Shaping a minibinder against FliT from Sulfuricella

A tryptophan is the landmark of this site, set at the start of a helix where a binder can both lean on its broad ring and hydrogen bond to it. It belongs to the flagellar protein FliT from Sulfuricella, the target of a 74-residue helical minibinder. All structures and binding effects here come from modelling, and none is an experimental result.

Target sequence: MSSAELIEQYDAIWRLTQKMLEAANQAEWDRLIELVQVRAALTDTLMKQENEDLWAREEQFRKGELIHKTLSADKEIKMLTEAWKGELQEILGSIGAEKKLLKAYETP

Starting binder: SIKEAIKRLRALAALEEDPNVVFYLISSLREVADDDDDDEASEELEEIEKEYKEQKKNGKSNRRRLRSLLRRFR

Predicted complex (target, then binder):
Amino acid sequence: MSSAELIEQYDAIWRLTQKMLEAANQAEWDRLIELVQVRAALTDTLMKQENEDLWAREEQFRKGELIHKTLSADKEIKMLTEAWKGELQEILGSIGAEKKLLKAYETP
Amino acid sequence: SIKEAIKRLRALAALEEDPNVVFYLISSLREVADDDDDDEASEELEEIEKEYKEQKKNGKSNRRRLRSLLRRFR
């Protein structure tokens, strides 16, 4: 695979990551999961097609730029997932407390 | 509701790097499903756990693989 084709795949990963962030912000969980799977498959393809060929300086710069943008967007997604973890833990804690209270009423 | 919590769990499992957090949440939700006799939720949670364990066997998360690609370039 040529360096130009590899750059297009890095660009696709960046665009997928932006769509993932949009889905996360809109609470579109099914779409988010689908996009994660597509991005993971593309990442795997890139890792298998890593080559030892020298890239032009401008191509190396473009690759770094796209990866930086992708990681920045992924960091925003991570902040959202930390919020989700907190919400899930609060919901589960609330359910547990509710069940303990209900059992106390049933056990007199 | 447990349906909404499971949807969030699926998304979190796809993105979360810490398997201990994911397994804790799976275990907690399975307890809720068992207490409610919700067989459908329990089966879905078992499926999620199985899929996540296979994902974990591949080693690194997607985020780590992306960062690894950057570090291979000088």

That tryptophan is FliT W29. The binder's helix 1 lies against it and reaches toward FliT V36 and W84, helix 2 follows FliT L88, L92 and I95, and helix 4 covers the area around FliT Y10, M47 and I67. Mutations are always in the binder. Each candidate is built on, and compared with, the working design, meaning the best so far.

1. E16I changes a loop glutamate that forms a salt bridge with FliT K85 while sitting near the like charge of FliT E82. Predicted affinity falls, and the mutation is dropped. Isoleucine finds no steady partner, which suggests the salt bridge is worth more than any relief from repulsion.

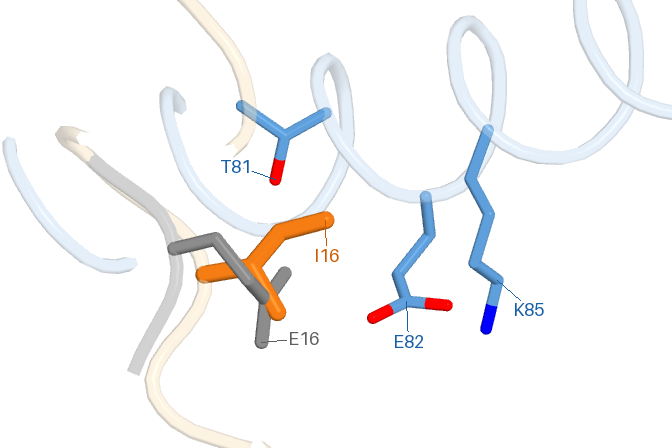
E16I near FliT T81, E82 and K85, with the old side chain gray, the new one orange and target residues blue. Here and below, any dashes link polar atoms that lie close in one sampled model; the text goes by what most predictions agree on, which may be fewer bonds.

2. A14Q+N62E+L66D+R74Y alters two peripheral residues, A14 and R74, and two well-engaged ones. Binder N62 hydrogen bonds to FliT R39 and T43, and L66 rests on FliT I13 and T43. The candidate ranks lower and is discarded. No reliable binding geometry emerges. Burying aspartate in place of leucine is a plausible cause, though any of the mutations could contribute.

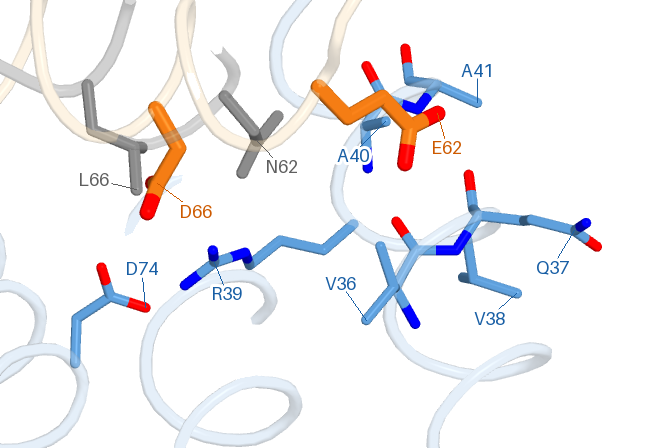
L66D and N62E laid onto the earlier design's pose, near FliT R39, A40 and D74.

3. A14V enlarges a helix 1 alanine that only grazes FliT V36. The ranking hardly moves, so alanine stays. Valine reaches FliT I33 and V36, but binder A11 loses its contact with that same isoleucine, so the gain may simply be offset.

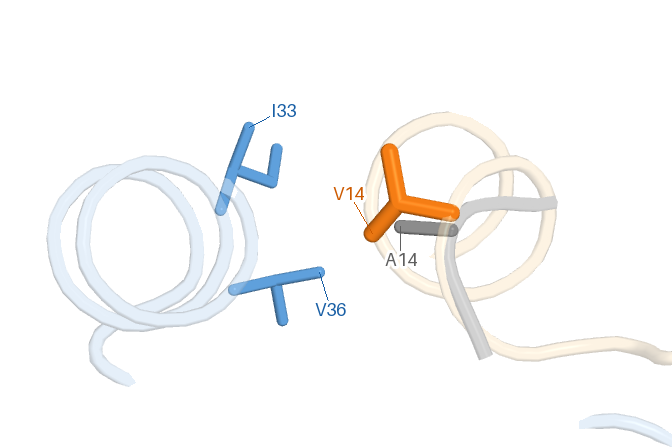
A14V beside FliT I33 and V36.

4. R8K+R10F+L29M+L69I spans three helices. Binder R8 lies on FliT W29 and L88, R10 brushes FliT I33, L29 meets FliT L92, and L69 sits against FliT Y10 and M47. Predicted affinity falls, and none is kept. The complex cannot be modelled with confidence, leaving no contacts to explain why this mostly conservative set fares poorly.

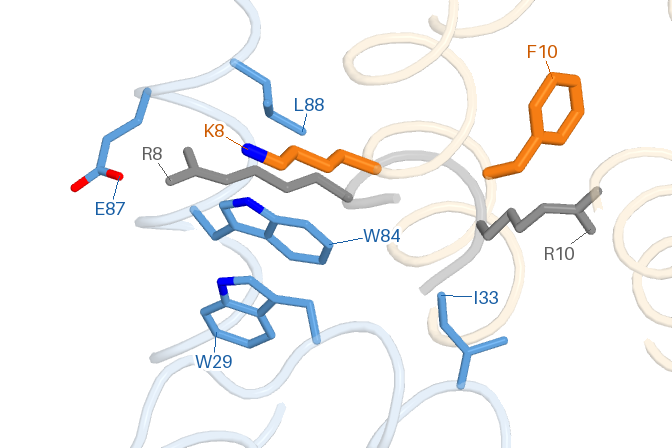
R8K and R10F with FliT W29, I33, W84, E87 and L88.

5. R8H+R72A replaces the arginine on FliT W29 and L88 and another that skims FliT M47 and E50. The result is about level, and the working design stands. Histidine keeps both contacts of position 8, while the alanine has no steady ones. Neither arginine appears essential.

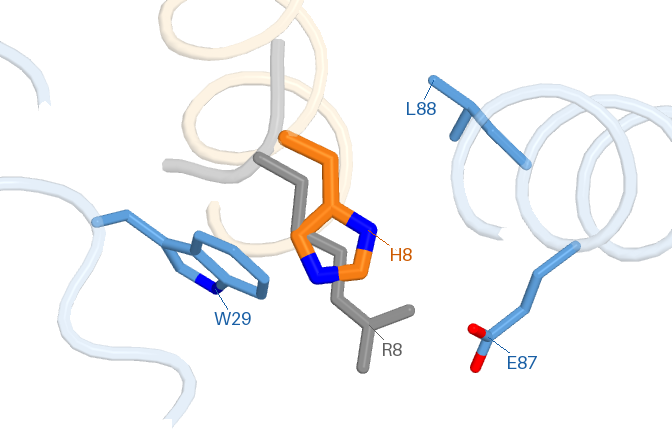
R8H among FliT W29, E87 and L88.

6. R63K+F73V shortens two helix 4 side chains. Binder R63 forms a salt bridge with FliT D74 and leans on FliT K78, while F73 touches FliT Q60 and K63. Predicted affinity is essentially unchanged, and neither is adopted. The new lysine loses the bridge, and valine settles against FliT K63 and G64. Both sites seem tolerant.

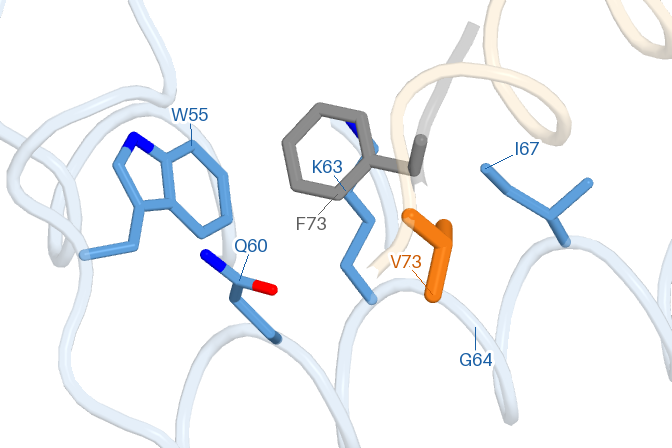
F73V near FliT Q60, K63, G64 and I67.

7. R63Q+R72K removes the charge paired with FliT D74 and swaps the loosely engaged arginine near FliT M47 and E50. This candidate ranks about the same and is set aside. Glutamine merely grazes FliT R39, as lysine does FliT E52. The lost salt bridge probably contributes little, perhaps because water competes well for exposed charges.

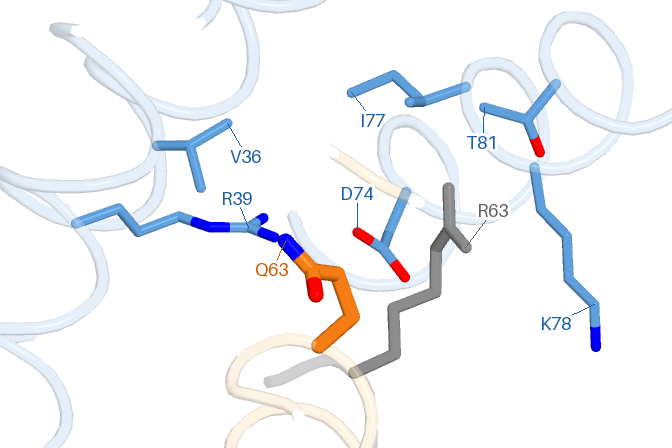
R63Q with FliT R39, D74 and K78.

8. L15Y+L25I+L69M+F73I includes the leucine at position 15, nestled among FliT L32, V36, I77, T81 and W84. Binder L25 touches FliT L88, L69 touches FliT Y10 and M47, and F73 touches FliT Q60 and K63. There is no clear change in rank, so the set is not kept. Tyrosine leaves FliT L32, V36 and W84 and hydrogen bonds to FliT D74, possibly trading burial for a partner for its hydroxyl. The other replacements stay on roughly their old patches.

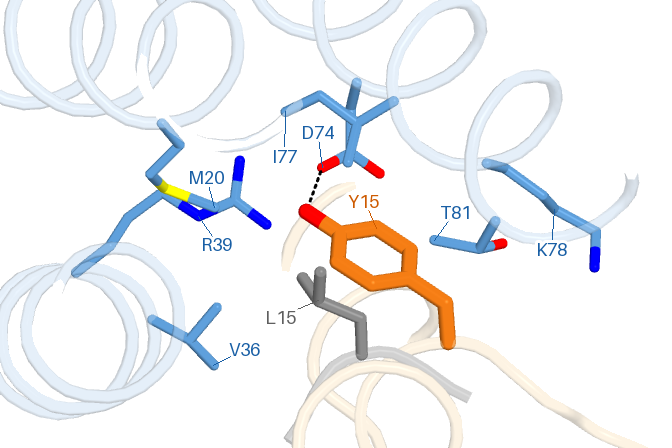
L15Y with FliT V36, D74, I77, K78 and T81.

9. A14Y+R63Y puts tyrosines in place of the alanine near FliT V36 and the arginine paired with FliT D74. Predicted affinity holds steady, and the starting binder remains the working design. Binder Y14 covers FliT I33 and V36 and hydrogen bonds to FliT Q37, while Y63 rests on FliT D74. Binder N62 loses its hydrogen bonds, which may cancel the added packing.

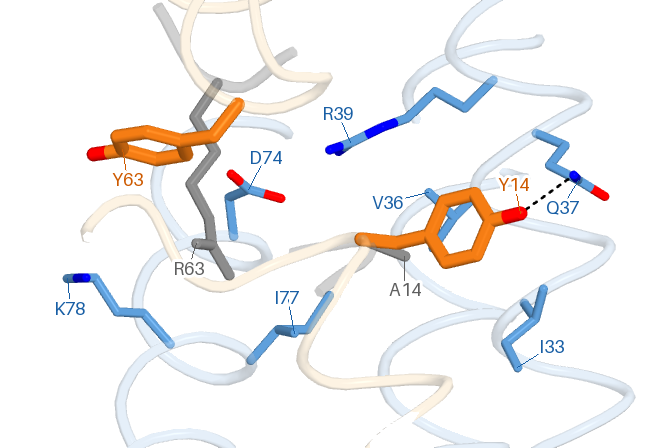
R63Y and A14Y with FliT I33, V36, Q37 and D74.

10. L15N+L25E+V32Q+D36E makes three nonpolar residues polar: L15 in the pocket by FliT L32 and I77, L25 on FliT L88, and V32 on FliT I95. It also lengthens the aspartate paired with FliT K99. Predicted affinity falls sharply, and the set is rejected. No dependable pose is found. Polar groups probably pay heavily to shed water against these greasy surfaces, although no single mutation can be blamed.

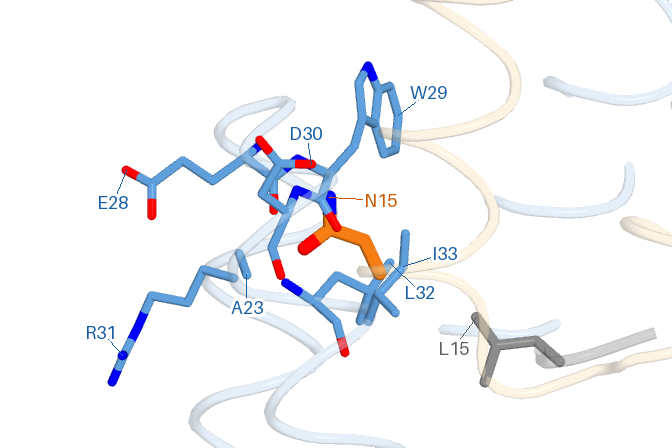
L15N laid onto the earlier design's pose, near FliT W29, L32 and I33.

11. L69F swaps the helix 4 leucine on FliT Y10 and M47 for an aromatic ring. The candidate ranks higher and becomes the working design. Phenylalanine packs against FliT L46, M47 and E50, while binder L70 takes up contact with FliT Y10 and T70. The ring likely fills this patch more completely than leucine, or the methionine of candidate 8, and as a lone mutation it earns the credit.

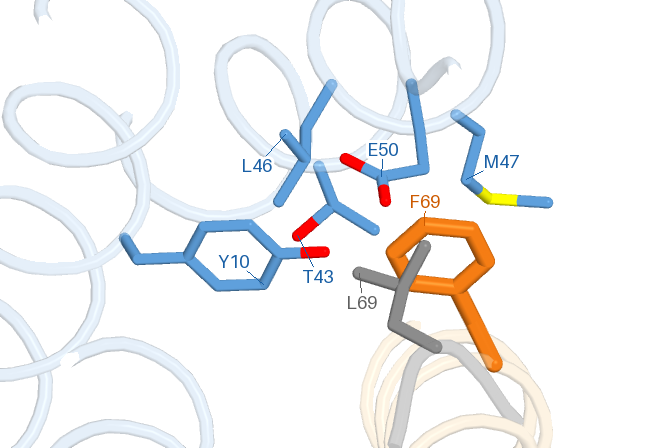
L69F among FliT Y10, T43, L46, M47 and E50.

12. L66H changes the leucine now lying on FliT I13, R39 and T43. Predicted affinity falls, so leucine stays. Histidine hydrogen bonds to FliT R39 and T43 but no longer reaches FliT I13. Those bonds apparently fail to repay the lost nonpolar contact, which also fits the result with aspartate in candidate 2.

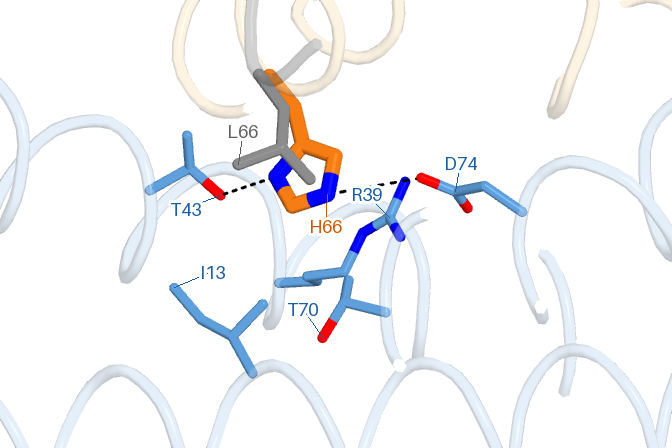
L66H with FliT I13, R39 and T43.

13. A5Y+L12V+Y24F+L70D involves A5, just within reach of FliT L88, L12 on FliT T81 and K85, and Y24, which has no steady target contact. Binder L70 sits among FliT Y10, I67, T70 and L71. This one ranks lower and is not carried forward. Tyrosine gains FliT L88 and I91, but valine keeps only FliT K85 and aspartate only FliT L71. A charge in that largely nonpolar hollow is the leading suspect, though it is not tested alone.

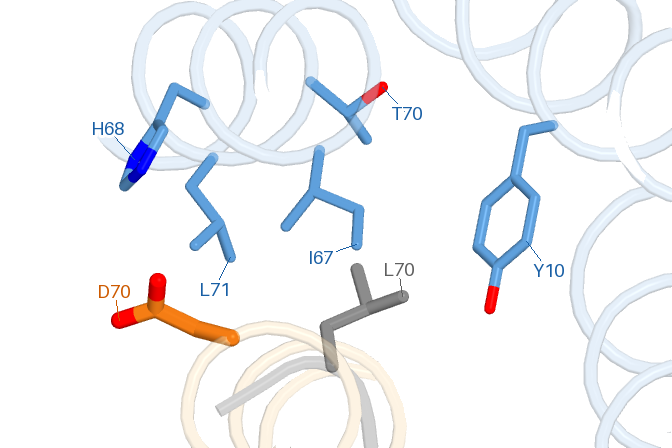
L70D with FliT Y10, I67, T70 and L71.

14. L12V+L15R+V21L+F73E revisits L12, on FliT T81 and K85, and L15, in the pocket by FliT L32 and I77. Binder V21 touches FliT K85, and F73 now lies on FliT E50, E52 and K63. The candidate ranks far lower, leaving the working design as it is. Arginine holds only FliT T81, abandoning the pocket's nonpolar lining. Glutamate pairs with FliT K63 but approaches the like charge of FliT E50. Emptying the pocket is probably the larger cost, in line with candidate 10.

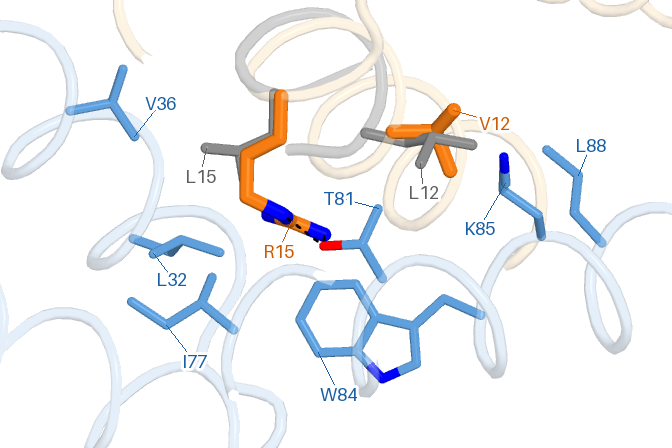
L15R and L12V with FliT L32, V36, I77, T81, W84 and K85.

15. L12I+D18E+Y24F+F73N changes the leucine on FliT T81 and K85, the phenylalanine on FliT E50, E52 and K63, and two residues without steady target contacts. Predicted affinity rises, and all four mutations enter the working design. Isoleucine packs on FliT W84 and K85, reaching a tryptophan that valine misses. Asparagine touches FliT E50 without bringing a negative charge, and makes a backbone hydrogen bond with FliT K63. Either could help, while binder E18 and F24 remain out of contact.

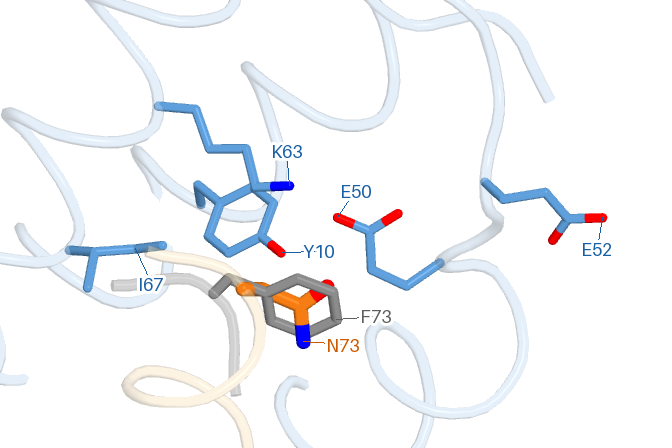
F73N near FliT E50, E52 and K63.

16. A5L+R8Q replaces the alanine at the edge of FliT L88 and the arginine that, in the working design, forms a salt bridge with FliT E87. The pair ranks higher, and both are kept. Leucine covers FliT L88 and I91. Glutamine lies against FliT W29 and W84 and hydrogen bonds to the latter's backbone. Closer packing plausibly outweighs the exposed salt bridge, but the two contributions cannot be separated.

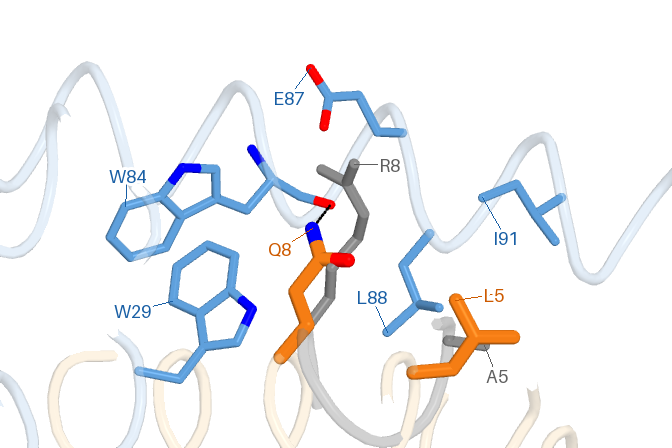
R8Q and A5L with FliT W29, W84, E87, L88 and I91.

17. A14L+L15F enlarges neighbours: the alanine grazing FliT I33 and V36, and the leucine against FliT L32, V36, I77 and W84. Up goes the predicted affinity, and both join the working design. Leucine packs on FliT I33 and V36. Phenylalanine keeps FliT L32, V36 and I77, adds FliT M20 and T81, and makes a backbone hydrogen bond with FliT K78. With no hydroxyl to satisfy, it may sit deeper than tyrosine does. Earlier enlargements at position 14 bring no gain, which hints that the ring matters more, though neither mutation is isolated.

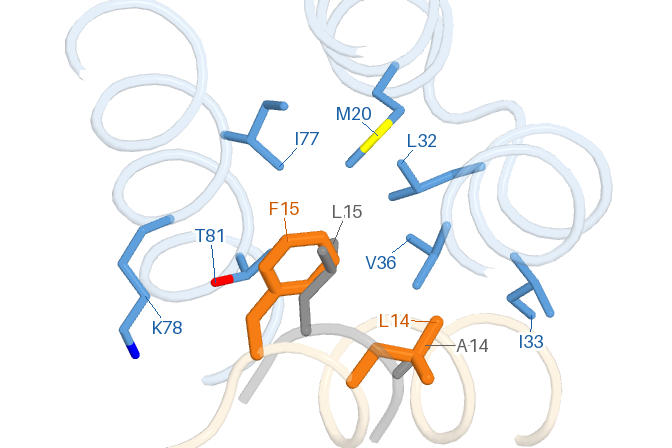
L15F and A14L with FliT M20, L32, I33, V36, I77, K78 and T81.

The best design overall is candidate 17, carrying A5L+R8Q+L12I+A14L+L15F+D18E+Y24F+L69F+F73N. It ranks far higher than the starting binder, and its interface is predicted with confidence.

Final binder: SIKELIKQLRAIALFEEEPNVVFFLISSLREVADDDDDDEASEELEEIEKEYKEQKKNGKSNRRRLRSFLRRNR

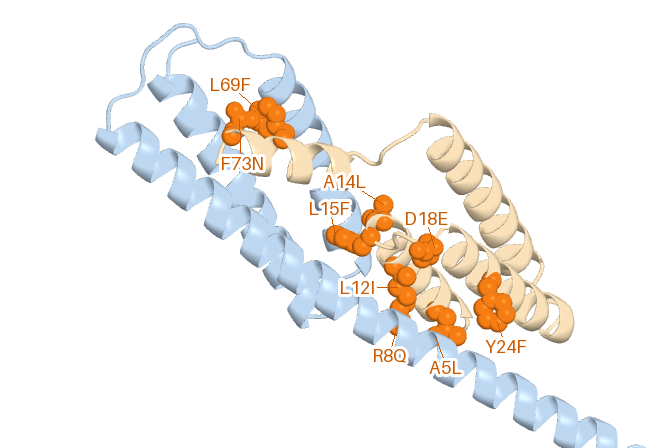
The final complex, with FliT pale blue, the binder pale orange and side chains that differ from the start as orange spheres.

The predictions favor well-fitted nonpolar side chains on both major patches of FliT. On binder helix 1, that means phenylalanine at 15 in the pocket by FliT M20, L32 and I77, supported by leucines at 5 and 14, isoleucine at 12, and glutamine at 8 against the target's tryptophans. On helix 4, they favor phenylalanine at 69 over FliT L46 and M47, with leucines at 66 and 70. Binder L25, L29 and V32 keep the strip along FliT L88, L92 and I95 covered. Much of this evidence comes from grouped mutations.

At the rim, the predictions favor keeping binder E16 paired with FliT K85, while binder positions 63 and 72 tolerate several side chains and 73 accepts various uncharged ones. They disfavor charged or strongly polar residues at binder positions 15, 66 and 70, even when these offer new hydrogen bonds.